Interviewer: The target is electron transport protein SCO1/SenC from Leptonema illini.

Target sequence: MVRSRLIILISLAMLSFTACKKETAPQRSVHSWNMTSLVDETGAAVALKSIERPKVVFFGYSHCPDMCPAALSQLAKAVKILGRDGNRITPVFISLDPSRDTPETLSAYRDQFDERKLRAFTGDRDQIDRLAKDFGVMYKQSENAAVGYGIDHTGFYYLLNDGDGLLLALPVGLSAVELAEQLRETLL

Starting binder: MKYKFKKITKEELKEKNPEAFEKFLEFKKDPDYVYYIIETDDHIYIFRIKKDGKPIIYELEKVEQ

Backbone model:
């Protein structure tokens, strides 16, 4: 008798908790995420939808002089602050400059930051452009004698759920502690 | 670039930046937005909806080295 009442209460709680919240606050979807395959730092073709864990996505390029390295370094620190929970999040770098960012270039770029968890992607320019547009990433080619192209004044981390749901964007420049707290609150 | 990051109330936003406050009211009404970002000369305001459906306002103040 007691077991039957407990099972009913648990089932009701799970139904209420799950169904009502999602209908009232739809998440923005990055539709191209599920349709895009890119080339990772090993040279393997990867369907982005195969990344099943929550994601932190950063758009950049390996020739970026300071913002991209700072952003990736801070992200690595934030993931380390999360401890074991950091394994539940996939850091993702997507190149905006596939003509210069080869798989080999991205592999070497990853190693500069000692970011063994970071997934790095290059690939077809048209696919990258569609993906960036769906994220709302704006960029413009500009002359830069030292490096390359950059259009985003602030640069952003894009926080995706375990699918294609874009939950939040955070500018580069948070402390590693603040970034880690936002990752925990948003993705975990 | 570095930021001081804090959560603020809608009353604080209205006092600090009335135009951003009007955008916050629009954001709350539009179910297509999960977050919204406003960049000014000195601040970034981020509006978001938490998992429990409650809106949050972040204020990021630029801190120069």
């Amino acid at each position: 008798m007691v077991r039957s009442r407990l099972i009913i209460l648990i089932s009701l709680a799970m139904l209420s908790f799950t169904a009502c919240k999602k209908e009232t606050a739809p998440q923005r979807s990055v539709h191209s995420w599920n349709m895009t395959s890119l080339v990772d730092e090993t040279g393997a073709a990867v369907a982005l939808k195969s990344i099943e864990r929550p994601k932190v996505v950063f758009f950049g390029y390996s020739h970026c002089p300071d913002m991209c390295p700072a952003a990736l370094s801070q992200l690595a620190k934030a993931v380390k602050i999360l401890g074991r929970d950091g394994n539940r999040i996939t850091p993702v770098f997507i190149s905006l400059d596939p003509s210069r960012d080869t798989p080999e270039t991205l592999s070497a770029y990853r190693d500069q930051f000692d970011e063994r968890k970071l997934r790095a992607f290059t690939g077809d320019r048209d696919q990258i452009d569609r993906l960036a547009k769906d994220f709302g990433v704006m960029y413009k080619q500009s002359e830069n004698a030292a490096v390359g192209y950059g259009i985003d004044h602030t640069g952003f981390y894009y926080l995706l759920n375990d699918g294609d749901g874009l939950l939040l964007a955070l500018p580069v420049g948070l402390s590693a502690v603040e970034l880690a707290e936002q990752l925990r609150e948003t993705l975990l | 670039m570095k930021y001081k990051f804090k959560k603020i109330t809608k009353e604080e936003l209205k006092e600090k930046n009335p135009e951003a406050f009007e955008k916050f009211l629009e954001f709350k009404k539009d179910p297509d937005y999960v977050y919204y970002i406003i960049e000014t000369d000195d601040h970034i305001y981020i509006f978001r909806i938490k998992k429990d459906g409650k809106p949050i306002i972040y204020e990021l103040e630029k801190v120069e080295q």

All structures and binding outcomes here are computed predictions, not measurements. What does I46A do, in the binder's third strand?

Designer: It is predicted to weaken binding greatly. I46 only grazes target L168, A169, L170 and P171, yet with alanine the binder cannot be placed reliably. The larger side chain may support the binder's own fold.

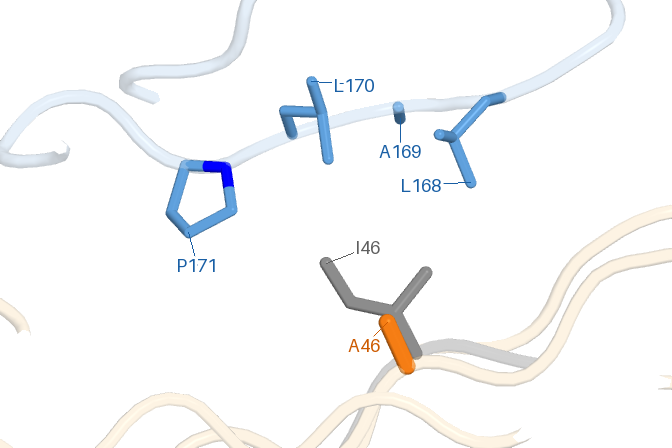
I46A beside target L168 to P171, with the old side chain gray, the new one orange and target residues blue. These views use one predicted model apiece and draw its polar contacts as dashes; only those that persist from model to model count as bonds in the text.

Interviewer: What about Y3E/Y35G/I37N, across the first two strands?

Designer: A large predicted loss. Y3 lies against target P171 to G173, Y35 against L166 to A169, and I37 against F156 and A169. No dependable complex emerges, probably because so much nonpolar surface disappears, though no mutation can be singled out.

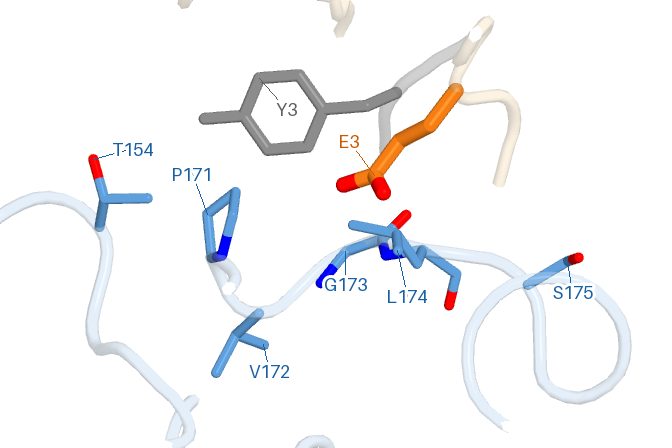
Y3E, overlaid on the earlier pose, near target P171, V172 and G173.

Interviewer: And F5Y, in the first strand?

Designer: It is computed to be unfavorable. Tyrosine keeps phenylalanine's contacts with target L174, E178 and Q182, and adds a hydrogen bond to Q182. The hydroxyl's bulk or burial may cost more than that bond returns.

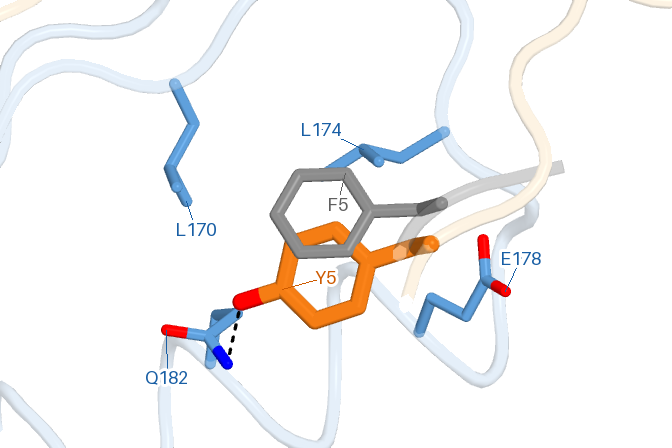
F5Y with target L170, L174, E178 and Q182.

Interviewer: How does D32E/Y36H/E39D fare, in the second strand and the loop before it?

Designer: It is a better predicted binder and becomes the working design. Y36 has no lasting contact, whereas H36 hydrogen-bonds to the backbone of target T24 and rests against A25 and P26. Positions 32 and 39 touch only lightly either way. Binder D30 gains a salt bridge to target R28, and Y33 settles against P26 and R28, while binder R48 and Y58 lose hydrogen bonds to T186 and Q182. A closer hold on the target loop may explain the gain, but the mutations aren't separated.

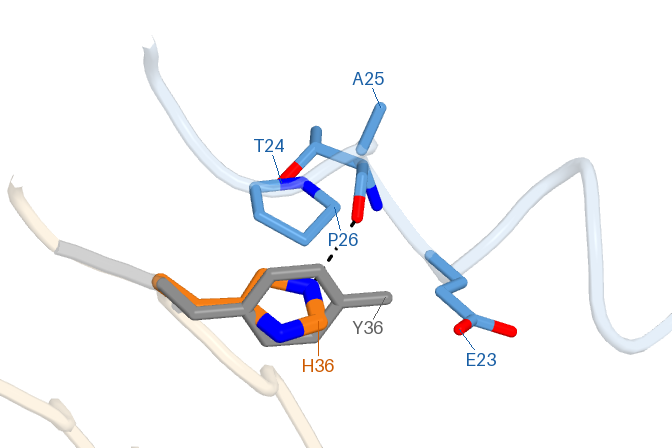
Y36H near target E23 to P26, with the old binder overlaid on the new pose.

Interviewer: What does I44M do, in the third strand?

Designer: It is predicted to strengthen binding and is kept. Isoleucine meets target P171, while methionine also reaches F156. Its longer, flexible chain seems suited to spanning these nonpolar rings.

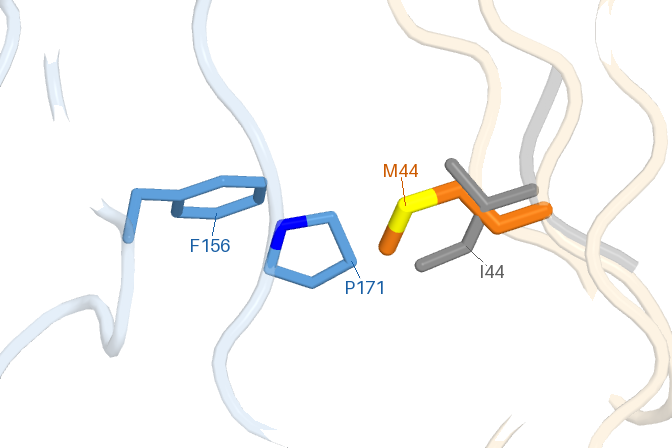
I44M with target F156 and P171.

Interviewer: And F5I?

Designer: A predicted gain, also carried forward. Isoleucine keeps the packing against target L174, E178 and Q182, and its backbone hydrogen-bonds to E178. Binder R48 gains a hydrogen bond to target L167's backbone, while Y35 loses its packing there. Together with F5Y, this suggests that a compact aliphatic residue fits against the target helix better than a ring.

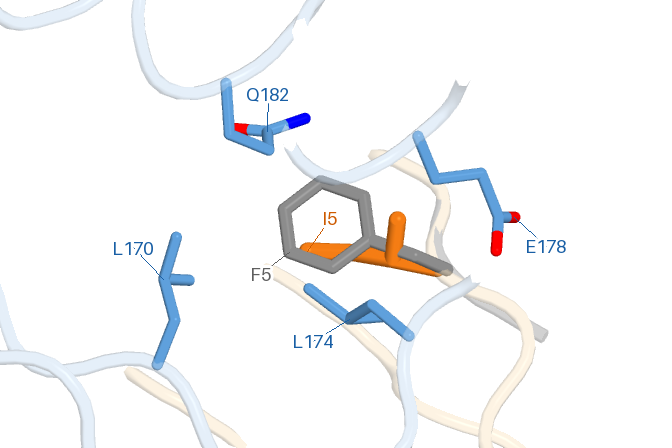
F5I near target L174, E178 and Q182, with the old binder overlaid on the new pose.

Interviewer: What about Y3F/E32D/V34D?

Designer: That variant is a much poorer predicted binder. F3 preserves tyrosine's contacts, and position 32 stays marginal. But V34, in the second strand, pairs its backbone with target Q27 and leans on R28 and L167, whereas D34 loses that pairing and only brushes the surface. Binder Y35's backbone bond to Q27 goes too. I suspect the charge beside nonpolar L167, although V34D isn't tested alone.

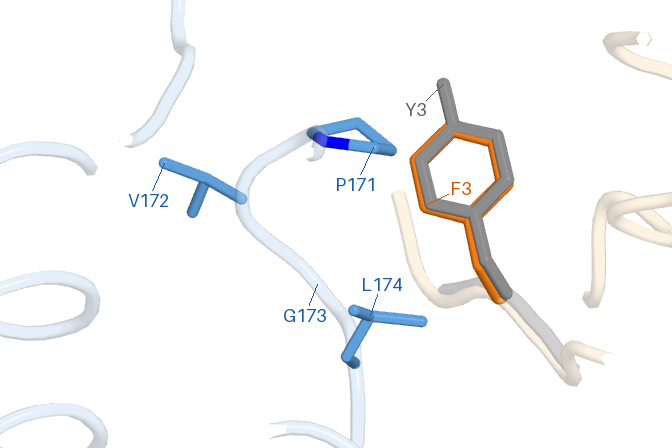
Y3F with target P171 to L174.

Interviewer: How does K7E fare, in the first strand?

Designer: It is predicted to weaken binding. K7 forms a salt bridge with target E185, while glutamate finds no stable partner and the binder shifts. Repulsion between like charges is a plausible cause.

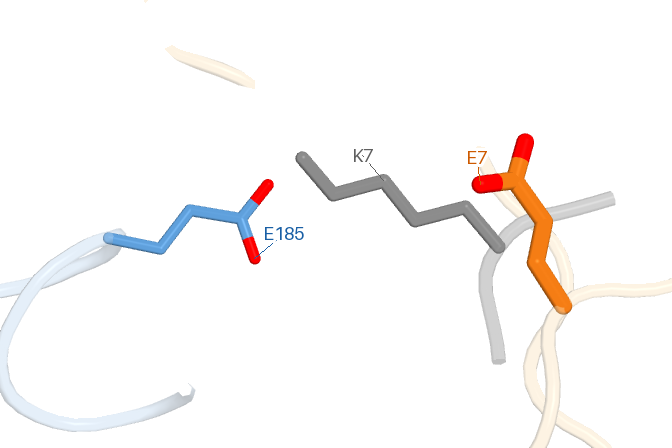
K7E with target E185.

Interviewer: And M44F?

Designer: It is computed to be strongly unfavorable. Phenylalanine keeps target P171 but loses F156, the binder moves, and salt bridges to target E23 and R28 break. A rigid ring apparently cannot follow methionine's path.

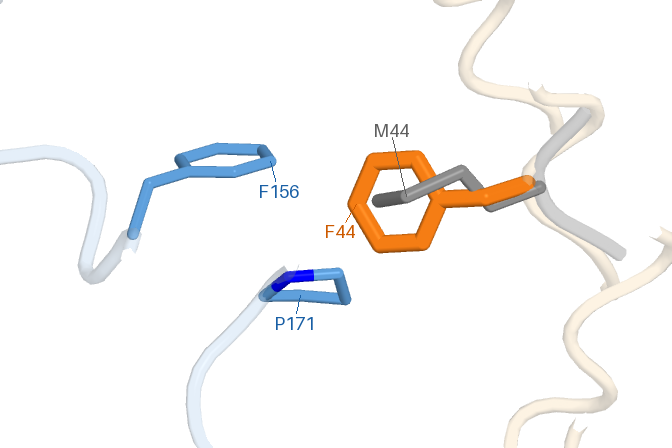
M44F beside target F156 and P171.

Interviewer: What does F27L do, in the binder's second helix?

Designer: It gives a poorer predicted binder. Leucine sits against target P26, which phenylalanine only skims, but binder R48 loses its bond to target L167. The local contacts don't explain the result.

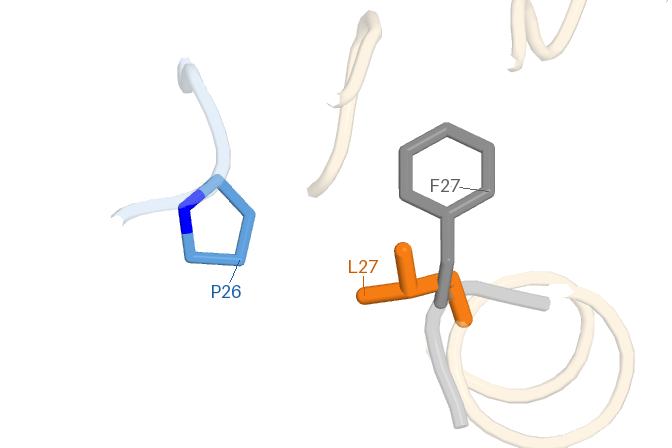
F27L with target P26.

Interviewer: And K4M, in the first strand?

Designer: A large predicted loss. Either residue scarcely reaches target E178, yet the binder shifts, losing I5's backbone bond to E178 and the salt bridges to target E23 and R28. Why it moves is unclear.

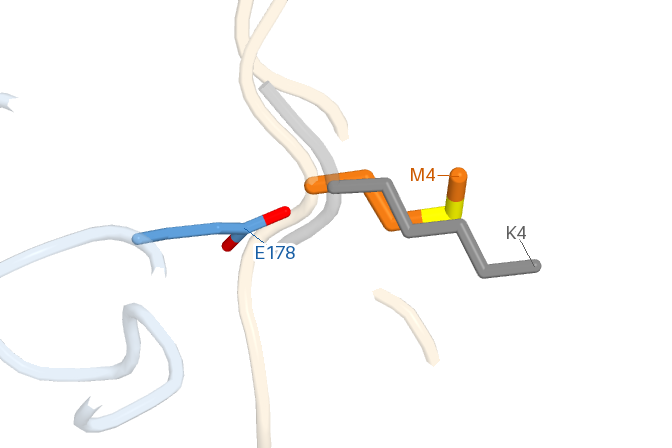
K4M near target E178, with the old binder overlaid on the new pose.

Interviewer: What about M1F/I5L/Y35Q?

Designer: It is predicted to weaken binding sharply. Position 1 remains peripheral. L5 keeps the backbone bond to target E178 but no longer packs against it. Q35 gains a hydrogen bond to target A169's backbone but gives up tyrosine's contact with L166. Reduced packing at either position could be responsible.

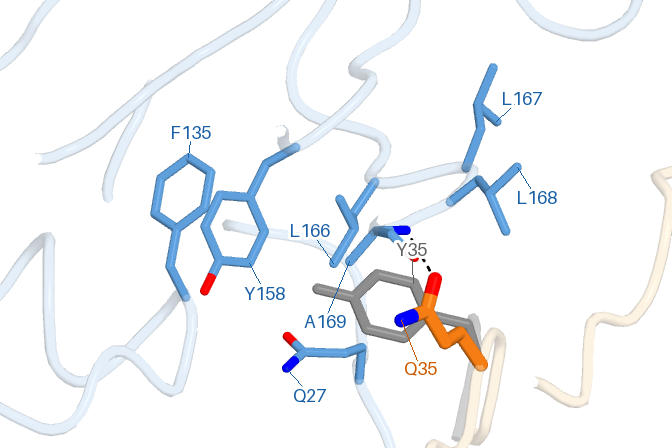
Y35Q with target Q27, F135, Y158 and L166 to A169.

Interviewer: How does E19N fare, in the second helix?

Designer: It is computed to be unfavorable. Neither residue engages the target consistently, so contacts offer no explanation. Asparagine's lower helix propensity might matter.

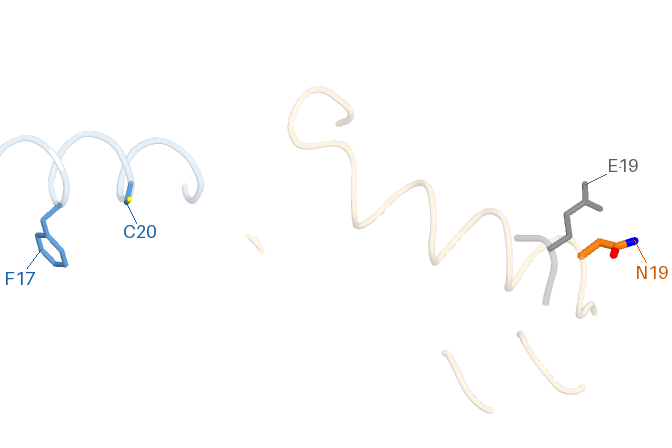
E19N with target F17 and C20.

Interviewer: And I37V/I38R/R48V, in the second and third strands?

Designer: A far poorer predicted binder, with no reliable placement. In the working design, I37 rests on target F156, I38 grazes E23, and R48 bonds to L167's backbone while lying against L168. The valines may be too short, or the new arginine may disturb the fold.

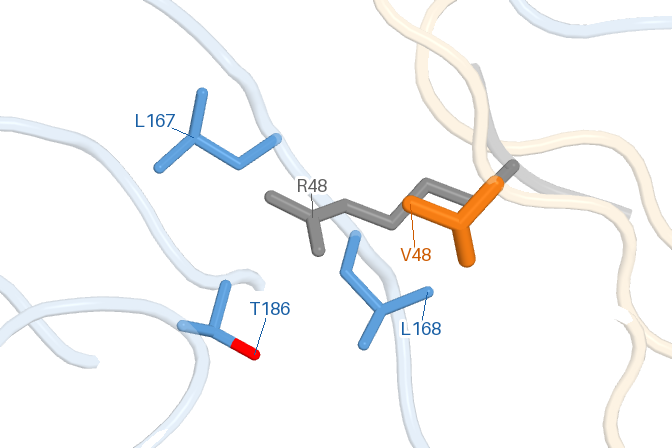
R48V, overlaid on the earlier pose, near target L167, L168 and T186.

Interviewer: What does D41Y do, in the loop between those strands?

Designer: It brings a predicted loss. D41 forms a salt bridge with target K21, while tyrosine makes no persistent contact, and the bridges to target E23 and R28 also disappear. The negative charge probably helps hold this target loop.

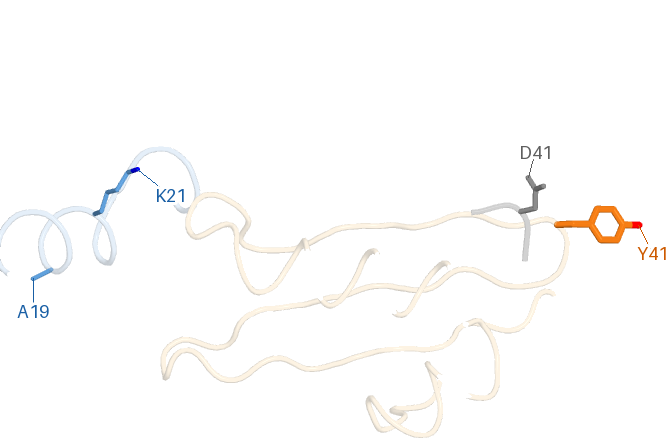
D41Y with target A19 and K21.

Interviewer: Which design comes out best overall?

Designer: The one carrying F5I/D32E/Y36H/E39D/I44M, a far better predicted binder than the start, with a confidently modelled interface.

Final sequence: MKYKIKKITKEELKEKNPEAFEKFLEFKKDPEYVYHIIDTDDHMYIFRIKKDGKPIIYELEKVEQ

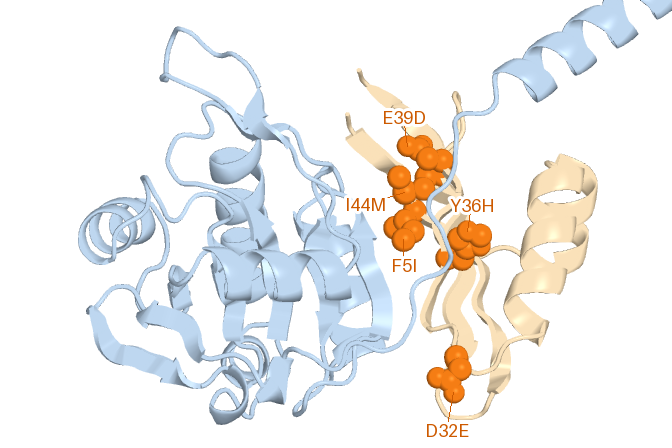
The final complex, with the target pale blue, the binder pale orange and side chains that differ from the start as orange spheres.

Interviewer: So what does this target want from a binder?

Designer: The predictions favor nonpolar coverage of target F156 and the stretch from L166 to L174. On the binder, that means compact isoleucine at 5 and flexible methionine at 44. It probably also means aromatics at 3 and 35, isoleucine at 37 and arginine at 48, though these change only in combinations.

They also favor holding the target loop from K21 to R28, with binder V34 and Y35 pairing backbones with Q27, and H36 against A25 and P26. Complementary charges complete the interface: binder K7, K23, D30 and D41 meet target E185, E23, R28 and K21, respectively.

They disfavor rings at binder positions 5 and 44, alanine at 46, reversing the charge at 7, removing it at 41, and possibly adding one at 34. Even K4, E19 and F27, with little or no target contact, are predicted to serve better than their replacements.